The starting design was an 85-residue helical minibinder, set against a HEAT repeat domain-containing protein from Planctomycetia. Nothing was assayed: all structures and effects on binding described here were predicted by a model.

Target sequence: MNADSQKFISELPNLLRLLAVPTTTHTAPELWNRIDAFGWEECYPVLLGALESNDSDVKQLVLSVICYAADTHGNEFVQPFESVVLALLEDEDRLVRMSAVLAVESLRAFEPEFVAALRFIVGYDEPILASQALITLLELDIDRSVILELAPLFRK

Starting design: MDRSYEYLFNFTMRSMKRFLAKMIRRLEKDDGDDDKNREKIRKLERLRKNMDKSMDRVERDGASEEDMDNLFNDFMWEFLKILAD

Predicted complex (target, then binder):
């Protein structure tokens, strides 16, 4: 790892905080490109640390970069984040939970733990998150029995 | 009105509309009962139009979180009935 990469990695936590304050959808590609230029895998400890922090805006930004990386460059780039994404499905901030649900779809996480977490959101979370979680379950190619089991939860 | 909640509302509505489009494409390619599939496609297209109308109303007039929640429950219920049929 060269000096430019070490300098970038040391500054990345501050950059994430600066970028997280405004709306962020167009910054995910820019941030991905900057991280990739210095080594995506070498930035994992900083990105994981950001996802474990108390800063909801930073968590949302990093999740959006993870979704972009998975959607654009492949799921293998983001597999190390699966366990922290699973934990973020239980975050106290609704925007972080929504971002985590979207990340599950991008990661194509079919493991029983993710399915169980999404089903819990369908049953017990706010209607908007429940709806997105069900859409995500359907995208993961969960069979028609999921529809029959979960549909009554949306009936008033 | 909570702008953060309206952002989530719009985002999830767009996500649902993308999934509806995928379902329509799957039904168009399905070799099964053509009459049943065409009826499901018509219902899904009507649902999309109703979702668009609701998104326009929320943008124009605003809505409470409760109103947006009720809209999602109604749309998800209708969607799931169409798929389960």
């Amino acid at each position: 790892m060269n000096a430019d990469s070490q300098k970038f990695i040391s500054e990345l936590p501050n950059l994430l905080r600066l970028l997280a304050v405004p709306t962020t959808t167009h910054t995910a590609p820019e941030l991905w490109n900057r991280i990739d230029a210095f080594g995506w895998e070498e930035c994992y400890p900083v990105l994981l640390g950001a996802l474990e922090s108390n800063d909801s805006d930073v968590k949302q930004l990093v999740l959006s970069v993870i979704c972009y990386a998975a959607d654009t460059h492949g799921n293998e780039f983001v597999q190390p984040f699966e366990s922290v994404v699973l934990a973020l499905l239980e975050d106290e901030d609704r925007l972080v939970r929504m971002s985590a649900v979207l990340a599950v779809e991008s990661l194509r996480a079919f493991e029983p733990e993710f399915v169980a977490a999404l089903r819990f959101i369908v049953g017990y979370d706010e209607p908007i998150l429940a709806s997105q979680a069900l859409i995500t379950l359907l995208e993961l190619d969960i069979d028609r029995s999921v529809i029959l089991e979960l549909a009554p939860l949306f009936r008033k | 009105m909570d702008r953060s909640y309206e952002y989530l509302f719009n985002f999830t509505m767009r996500s649902m509309k993308r999934f509806l489009a995928k379902m329509i494409r799957r039904l168009e390619k399905d070799d099964g009962d053509d009459d049943k599939n065409r009826e499901k496609i018509r219902k899904l297209e009507r649902l999309r139009k109703n979702m668009d109308k609701s998104m326009d109303r929320v943008e124009r007039d605003g809505a409470s979180e409760e109103d947006m929640d009720n809209l999602f429950n109604d749309f998800m219920w209708e969607f799931l009935k169409i798929l389960a049929d």

The binder lay with its first and third helices across a largely nonpolar helical surface. Along helix 1, Tyr5, Leu8 and Phe11 covered target residues Arg94, Leu95, Met98, Leu102 and Ile128, while Met16 and Phe19 met target Ile135. Along helix 3, Phe72, Met76, Trp77, Phe79, Leu80 and Leu83 spanned the stretch from target Ile128 to Phe154. Binder Ser15 hydrogen-bonded to target Gln132, and binder Lys22 and Glu65 formed salt bridges with target Glu139 and Arg94, respectively.

## Trial 1: position 77

With tryptophan 77 to asparagine applied, predicted binding to the target was enhanced. The tryptophan, in helix 3, had lain against target Ala151, Phe154 and Arg155; the asparagine reached only Phe154. Meanwhile, binder Phe19 and Met23 gained contact with target Ile142. Removing the bulky ring may have let helix 1 settle closer. This design became the running best.

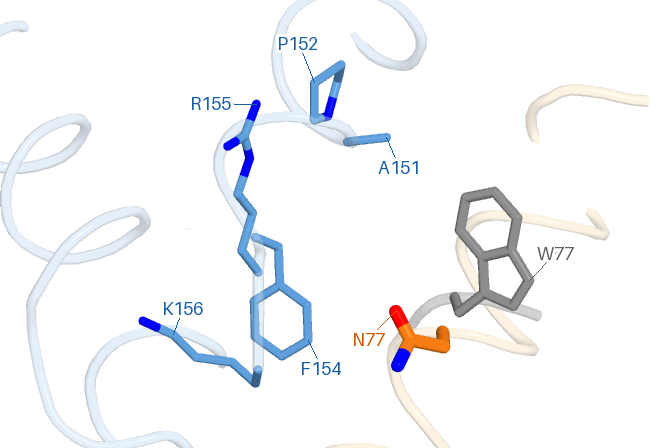
Tryptophan 77 to asparagine near target Ala151, Phe154 and Arg155, with the old side chain gray, the new one orange and target residues blue. Only one of the repeated predictions is pictured each time, with dashes for its possible hydrogen bonds; the discussion ignores those that don't recur across predictions.

## Trial 2: positions 8, 79, 83 and 85

The binder was altered by leucine 8 to methionine, phenylalanine 79 to tryptophan, leucine 83 to phenylalanine and aspartate 85 to lysine. Its modelled grip was thereby greatly loosened. Met8 gained target Arg94 and Leu129 but lost Met98. Trp79 reached target Ile147, which Phe83 left for Arg144, and Lys85 lacked the aspartate's backbone hydrogen bond to Arg144. The contacts with target Ile142 also vanished. Larger side chains may have disturbed the fit, but no one substitution could be blamed, and none was kept.

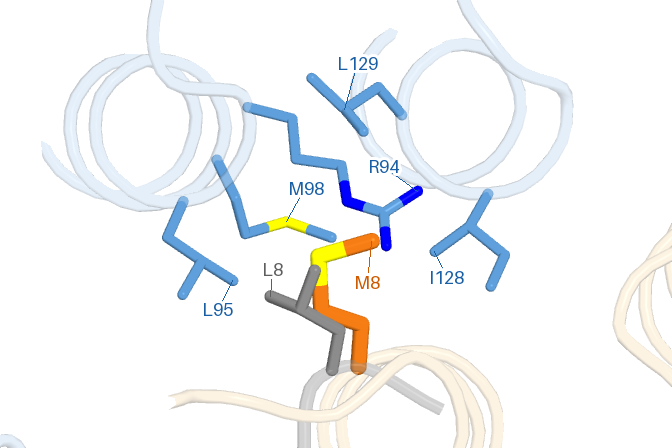
Leucine 8 to methionine among target Arg94, Leu95, Met98, Ile128 and Leu129.

## Trial 3: positions 3 and 19

With arginine 3 to proline and phenylalanine 19 to histidine, the predicted complex seemed more loosely bound. Pro3 lost the arginine's hydrogen bond to target Gln60 and its contact with Leu95. Farther along helix 1, His19 kept target Leu138 and hydrogen-bonded to Glu139, but gave up Ile135 and Ile142. A smaller, polar ring probably covered this nonpolar patch less well, although the proline may have contributed. Both were discarded.

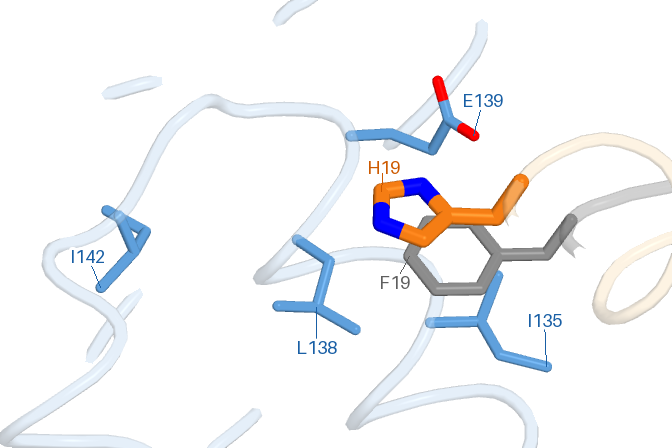
Phenylalanine 19 to histidine beside target Ile135, Leu138, Glu139 and Ile142.

## Trial 4: position 25

With arginine 25 to glutamine applied, binding was predicted to be roughly maintained. Neither side chain at this helix 1 position made lasting contact with the target, which presumably explains why the charge mattered little. The running best retained its arginine.

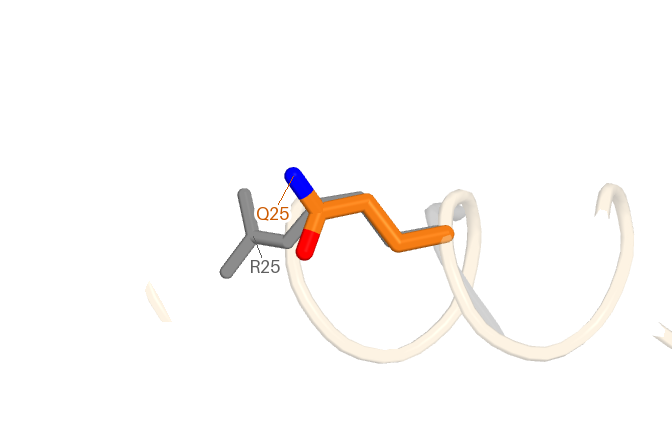
Arginine 25 to glutamine, with no target residue near enough to be drawn.

## Trial 5: position 16

The binder was altered by methionine 16 to lysine. Its computed grip was thereby much loosened. The lysine still touched target Ile135, as the methionine had, but the binder shifted. Binder Tyr5, Thr12 and Phe19 lost contact with target Arg94, Gln132 and Ile142, respectively, and binder Arg26 came near the like-charged target Arg144. The likely cause was the cost of stripping water from a charged group in nonpolar surroundings. The lysine was rejected.

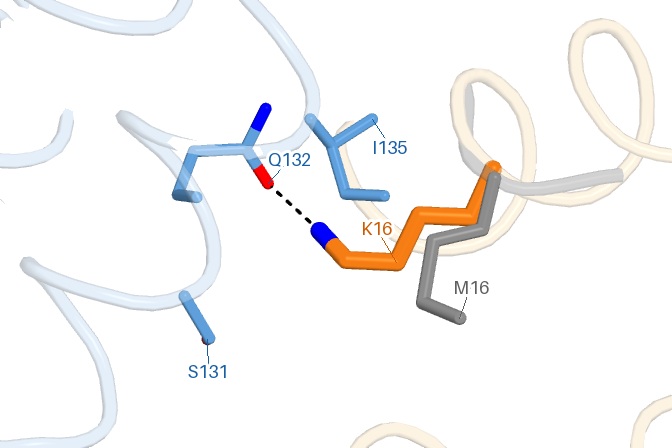
Methionine 16 to lysine near target Ser131, Gln132 and Ile135, with the old binder laid onto the new pose.

## Trial 6: position 3

With arginine 3 to lysine, the modelled complex seemed about as tightly bound. The lysine preserved the charge but held neither target Gln60 nor Leu95. Those contacts therefore appeared dispensable, which made their loss an unlikely explanation for trial 3. The running best was unchanged.

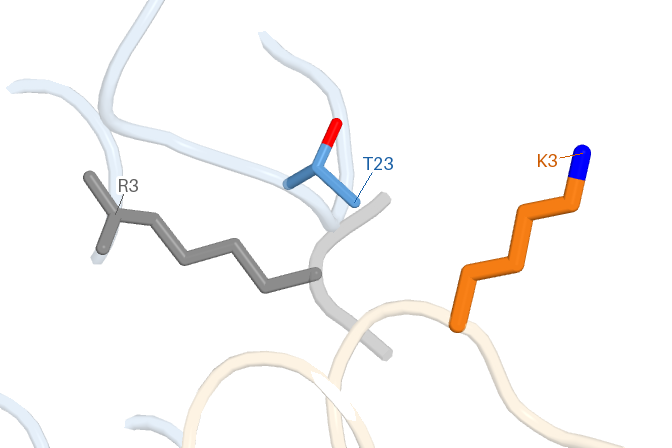
Arginine 3 to lysine near target Thr23, with the old binder superimposed on the new pose.

## Trial 7: position 8

With leucine 8 to arginine applied, expected binding was reduced. The leucine had nestled among target Leu95, Met98 and Ile128. The arginine kept Met98 and hydrogen-bonded to target Gln60, Ser99 and the backbone of Leu95, but left Ile128; binder Ser15 also lost its bond to target Gln132. The new polar bonds apparently did not repay the loss of a well-fitted hydrophobic side chain. Leu8 stayed.

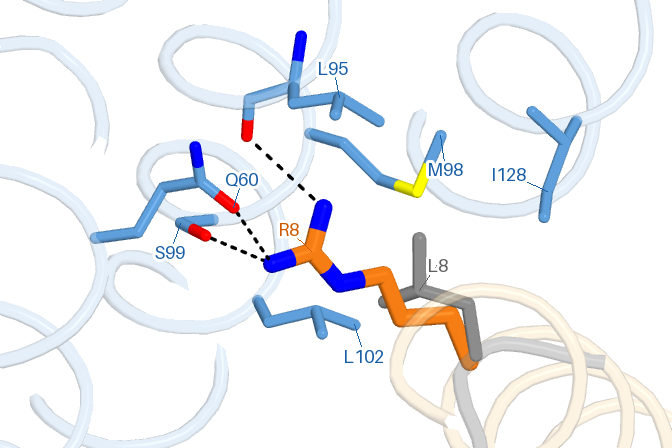
Leucine 8 to arginine among target Gln60, Leu95, Met98, Ser99 and Ile128, with the old binder laid onto the new pose.

## Trial 8: positions 83 and 85

The binder was altered by leucine 83 to glutamine and aspartate 85 to valine. Its predicted grip was thereby loosened. Gln83 still met target Ile147 and added a backbone hydrogen bond to Arg144, while Val85 preserved the aspartate's backbone bond to that residue. Binder Leu80, however, lost target Leu134. A polar amide beside Ile147, or the removal of an acidic side chain near Arg144, could have been responsible. Neither substitution was kept.

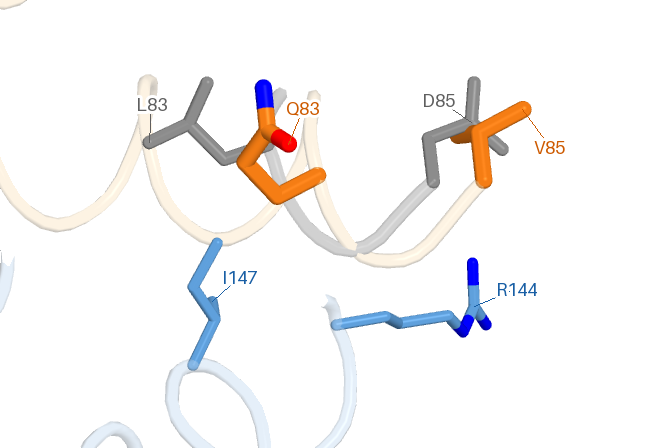
Leucine 83 to glutamine and aspartate 85 to valine near target Arg144 and Ile147.

## Trial 9: position 5

With tyrosine 5 to histidine, the computed complex seemed more tightly bound. Like the tyrosine, the histidine rested against target Arg94 and Ile128, but it also hydrogen-bonded to Arg94. Binder Ser4 gained a bond to the same arginine, and binder Thr12 reached target Ser131. The smaller ring appeared to suit this partly polar site, adding a bond without giving up packing. This design became the running best.

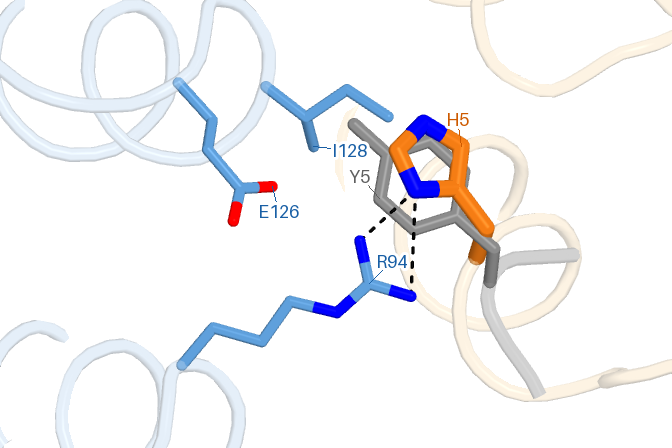
Tyrosine 5 to histidine beside target Arg94, Glu126 and Ile128.

## Trial 10: positions 8, 19, 65 and 80

With leucine 8 to alanine, phenylalanine 19 to tyrosine, glutamate 65 to aspartate and leucine 80 to alanine applied, predicted binding was sharply reduced. Ala8 only grazed target Met98 and Ile128, and Ala80 lost Leu134, Ala151 and Phe154. Tyr19 no longer met target Ile135 or Ile142, and the shorter Asp65 lost the salt bridge to Arg94. Thinner hydrophobic packing along both helices was the probable cause, despite a new salt bridge from binder Arg18 to target Glu105. The set was discarded.

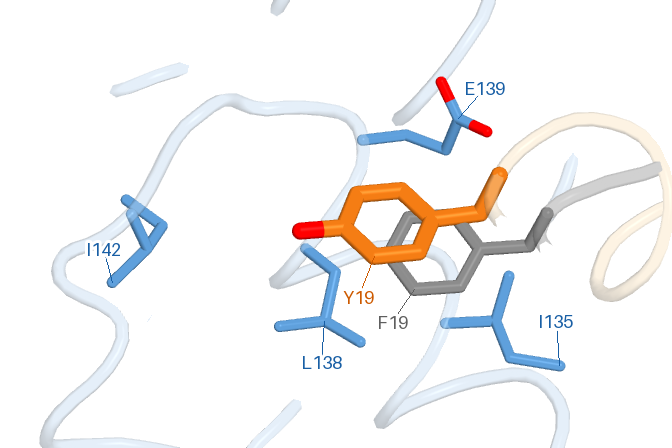
Phenylalanine 19 to tyrosine beside target Ile135, Leu138, Glu139 and Ile142.

## Trial 11: positions 22, 69, 73 and 77

The binder was altered by lysine 22 to proline, aspartate 69 to leucine, asparagine 73 to tyrosine and asparagine 77 to arginine. Its modelled grip was thereby severely loosened, and it could not be placed reliably on the target. Previously, Lys22 had paired with target Glu139, and the other positions had lined target Pro127, Lys156 and Phe154. A proline within helix 1 may have distorted it, but there were no dependable new contacts to interpret. Nothing was carried forward.

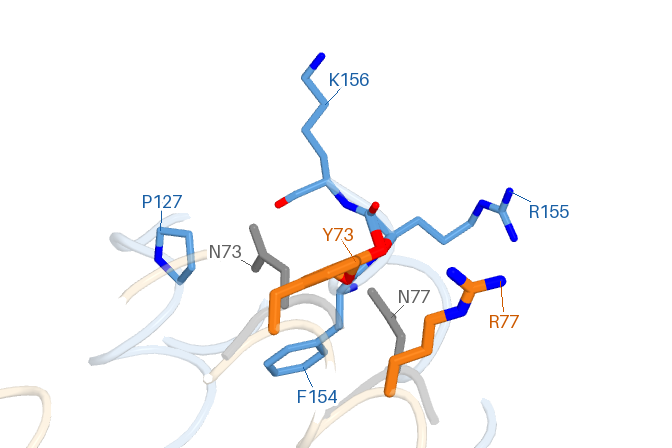
Asparagine 73 to tyrosine and asparagine 77 to arginine, drawn with target Pro127, Phe154, Arg155 and Lys156.

## Trial 12: position 65

With glutamate 65 to serine, the predicted complex seemed about as tightly bound. The salt bridge from helix 3 to target Arg94 disappeared, and the serine made no replacement contact. The bridge thus seemed worth little, and its loss probably did not explain trial 10. The running best kept Glu65.

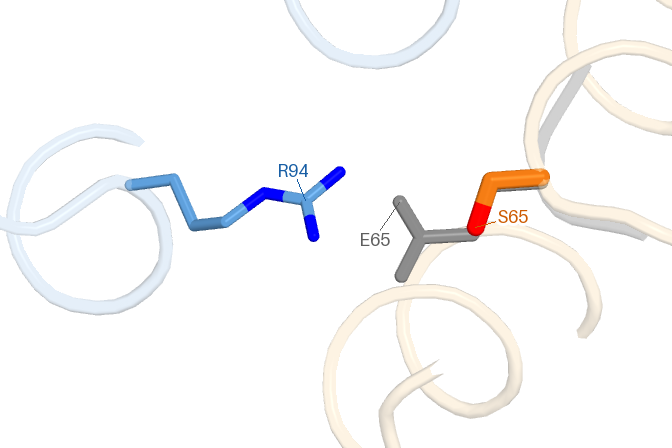
Glutamate 65 to serine near target Arg94.

## Trial 13: positions 16 and 71

With methionine 16 to leucine and leucine 71 to isoleucine applied, computed binding was reduced. Leu16 touched target Ile135 just as the methionine had, and position 71, in helix 3, had no lasting target contact before or after. The contacts did not explain the result, and the pair was not adopted.

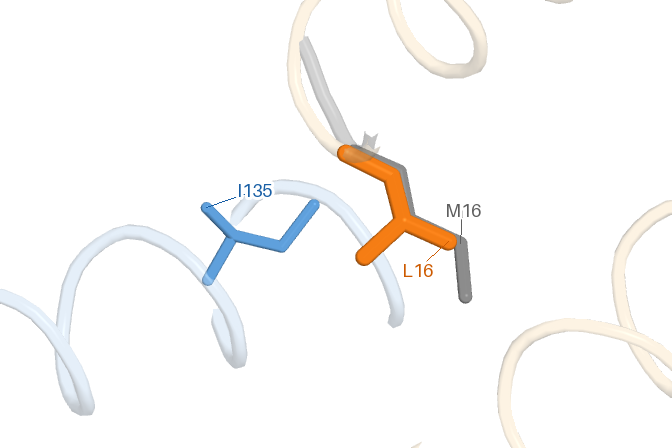
Methionine 16 to leucine beside target Ile135.

## Trial 14: positions 4 and 11

The binder was altered by serine 4 to aspartate and phenylalanine 11 to isoleucine. Its predicted grip was thereby tightened. Asp4 stayed against target Leu95 but lost the serine's hydrogen bond to Arg94. Ile11 preserved the contact with target Leu102, and neighboring binder Thr12 gained a hydrogen bond to target Gln132. The smaller hydrophobe may have seated helix 1 better, or the negative charge may have suited the vicinity of Arg94. Both entered the running best.

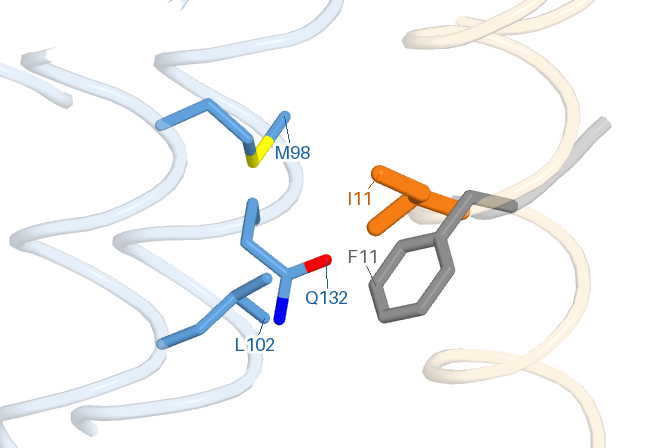
Phenylalanine 11 to isoleucine near target Met98, Leu102 and Gln132.

## Trial 15: position 72

With phenylalanine 72 to tyrosine, the modelled complex seemed more loosely bound. The tyrosine kept target Ile128 and Ser131, reached Pro127 and hydrogen-bonded to the backbone of Ile128. However, binder Thr12 lost its hold on target Ile128 and Gln132. The added hydroxyl may have crowded a site shared by the two helices, so that one gained at the other's expense. The tyrosine was rejected.

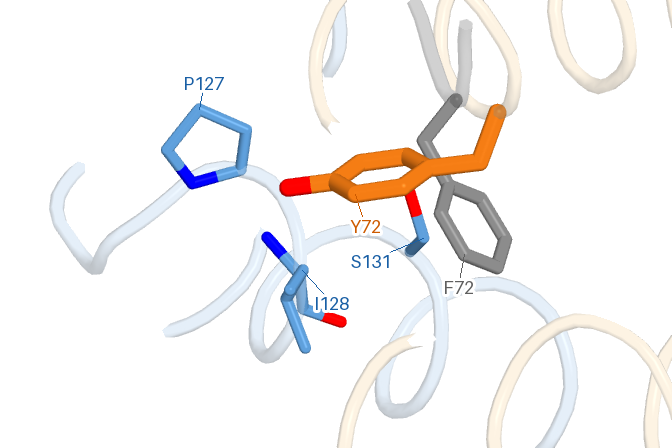
Phenylalanine 72 to tyrosine beside target Pro127, Ile128 and Ser131.

## Trial 16: positions 1, 12, 16 and 72

With methionine 1 to serine, threonine 12 to valine, methionine 16 to leucine and phenylalanine 72 to valine applied, predicted binding was enhanced. Ser1 brushed target Arg94, where the methionine had made no lasting contact. Val12 kept the threonine's packing against target Ile128, Ser131 and Gln132 without its hydrogen bond, and Leu16 remained on Ile135. Val72 held Ile128 but released Ser131, while binder Asn73 regained target Pro127. Compact nonpolar residues may have fitted better around Ile128, although no substitution was isolated, and Leu16 had also figured in the decline of trial 13. All four entered the running best.

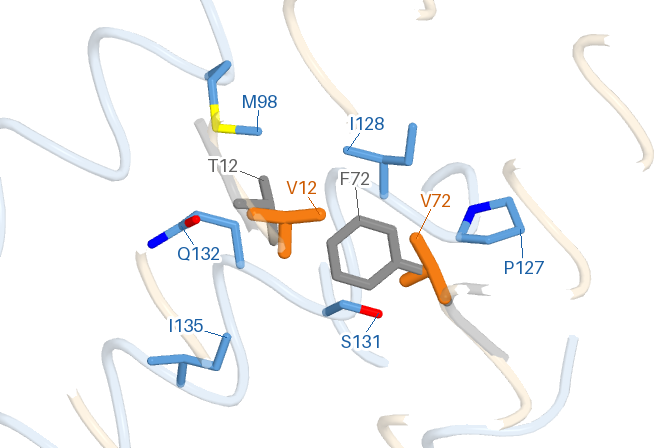
Threonine 12 to valine and phenylalanine 72 to valine around target Pro127, Ile128, Ser131 and Gln132.

## Trial 17: positions 5, 12, 76 and 77

The binder was altered by histidine 5 to glutamate, valine 12 to tyrosine, methionine 76 to tryptophan and asparagine 77 to isoleucine. Its computed grip was thereby greatly loosened. Glu5 formed a salt bridge with target Arg94 but lay near the like-charged Glu126. Tyr12 extended to target Ile135, and Ile77, like the asparagine, only skimmed Phe154. Trp76 traded target Ser131 and Phe154 for Leu138, with which binder Phe79 lost contact. Crowding and charge repulsion were both plausible causes. None was kept.

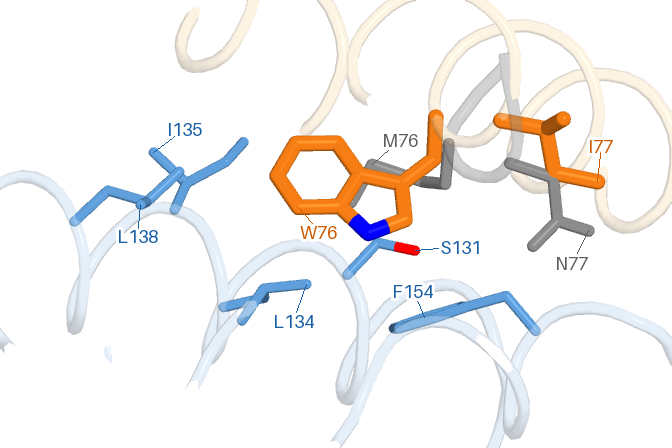
Methionine 76 to tryptophan and asparagine 77 to isoleucine near target Ser131, Leu134, Ile135, Leu138 and Phe154.

## The final design

The best design overall came from trial 16 and carried the substitutions of trials 1, 9, 14 and 16. Its interface was modelled with confidence, and it was predicted to bind far better than the starting design.

Final sequence: SDRDHEYLFNIVMRSLKRFLAKMIRRLEKDDGDDDKNREKIRKLERLRKNMDKSMDRVERDGASEEDMDNLVNDFMNEFLKILAD

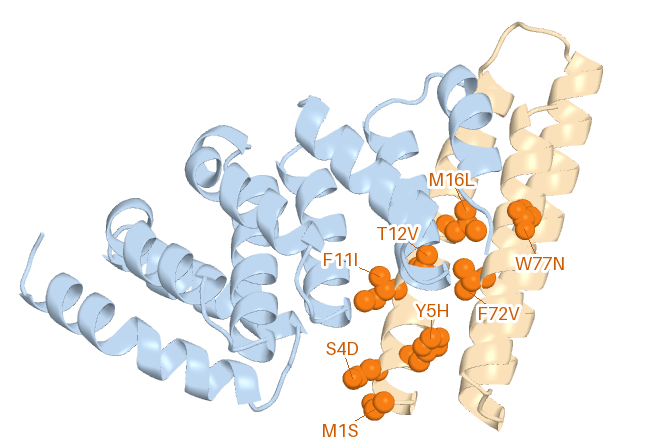
The whole final complex, with the target pale blue, the binder pale orange and side chains that differ from the start shown as orange spheres.

The predictions favored a continuous, closely fitted nonpolar face. On helix 1, this meant Leu8 among target Leu95, Met98 and Ile128, an uncharged hydrophobe at position 16 against Ile135, and Phe19 over Ile135 and Leu138. On helix 3, Met76, Phe79, Leu80 and Leu83 covered target Leu134, Leu138, Ile147, Ala151 and Phe154, though these were varied only in combination. Compact side chains also fared well: Asn77 by itself, and Ile11, Val12 and Val72 within groups.

Among the polar contacts, the predictions favored His5 at target Arg94. The bonds from binder Ser15 to target Gln132 and from binder Lys22 to target Glu139 persisted but were never tested alone, while positions 3, 25 and 65 tolerated change. The predictions disfavored positive charge at positions 8 and 16, tyrosine at 72 and, less certainly, extra bulk at 12, 76 and 79 or proline within a helix. A new hydrogen bond generally failed to help when it came at the cost of nonpolar packing.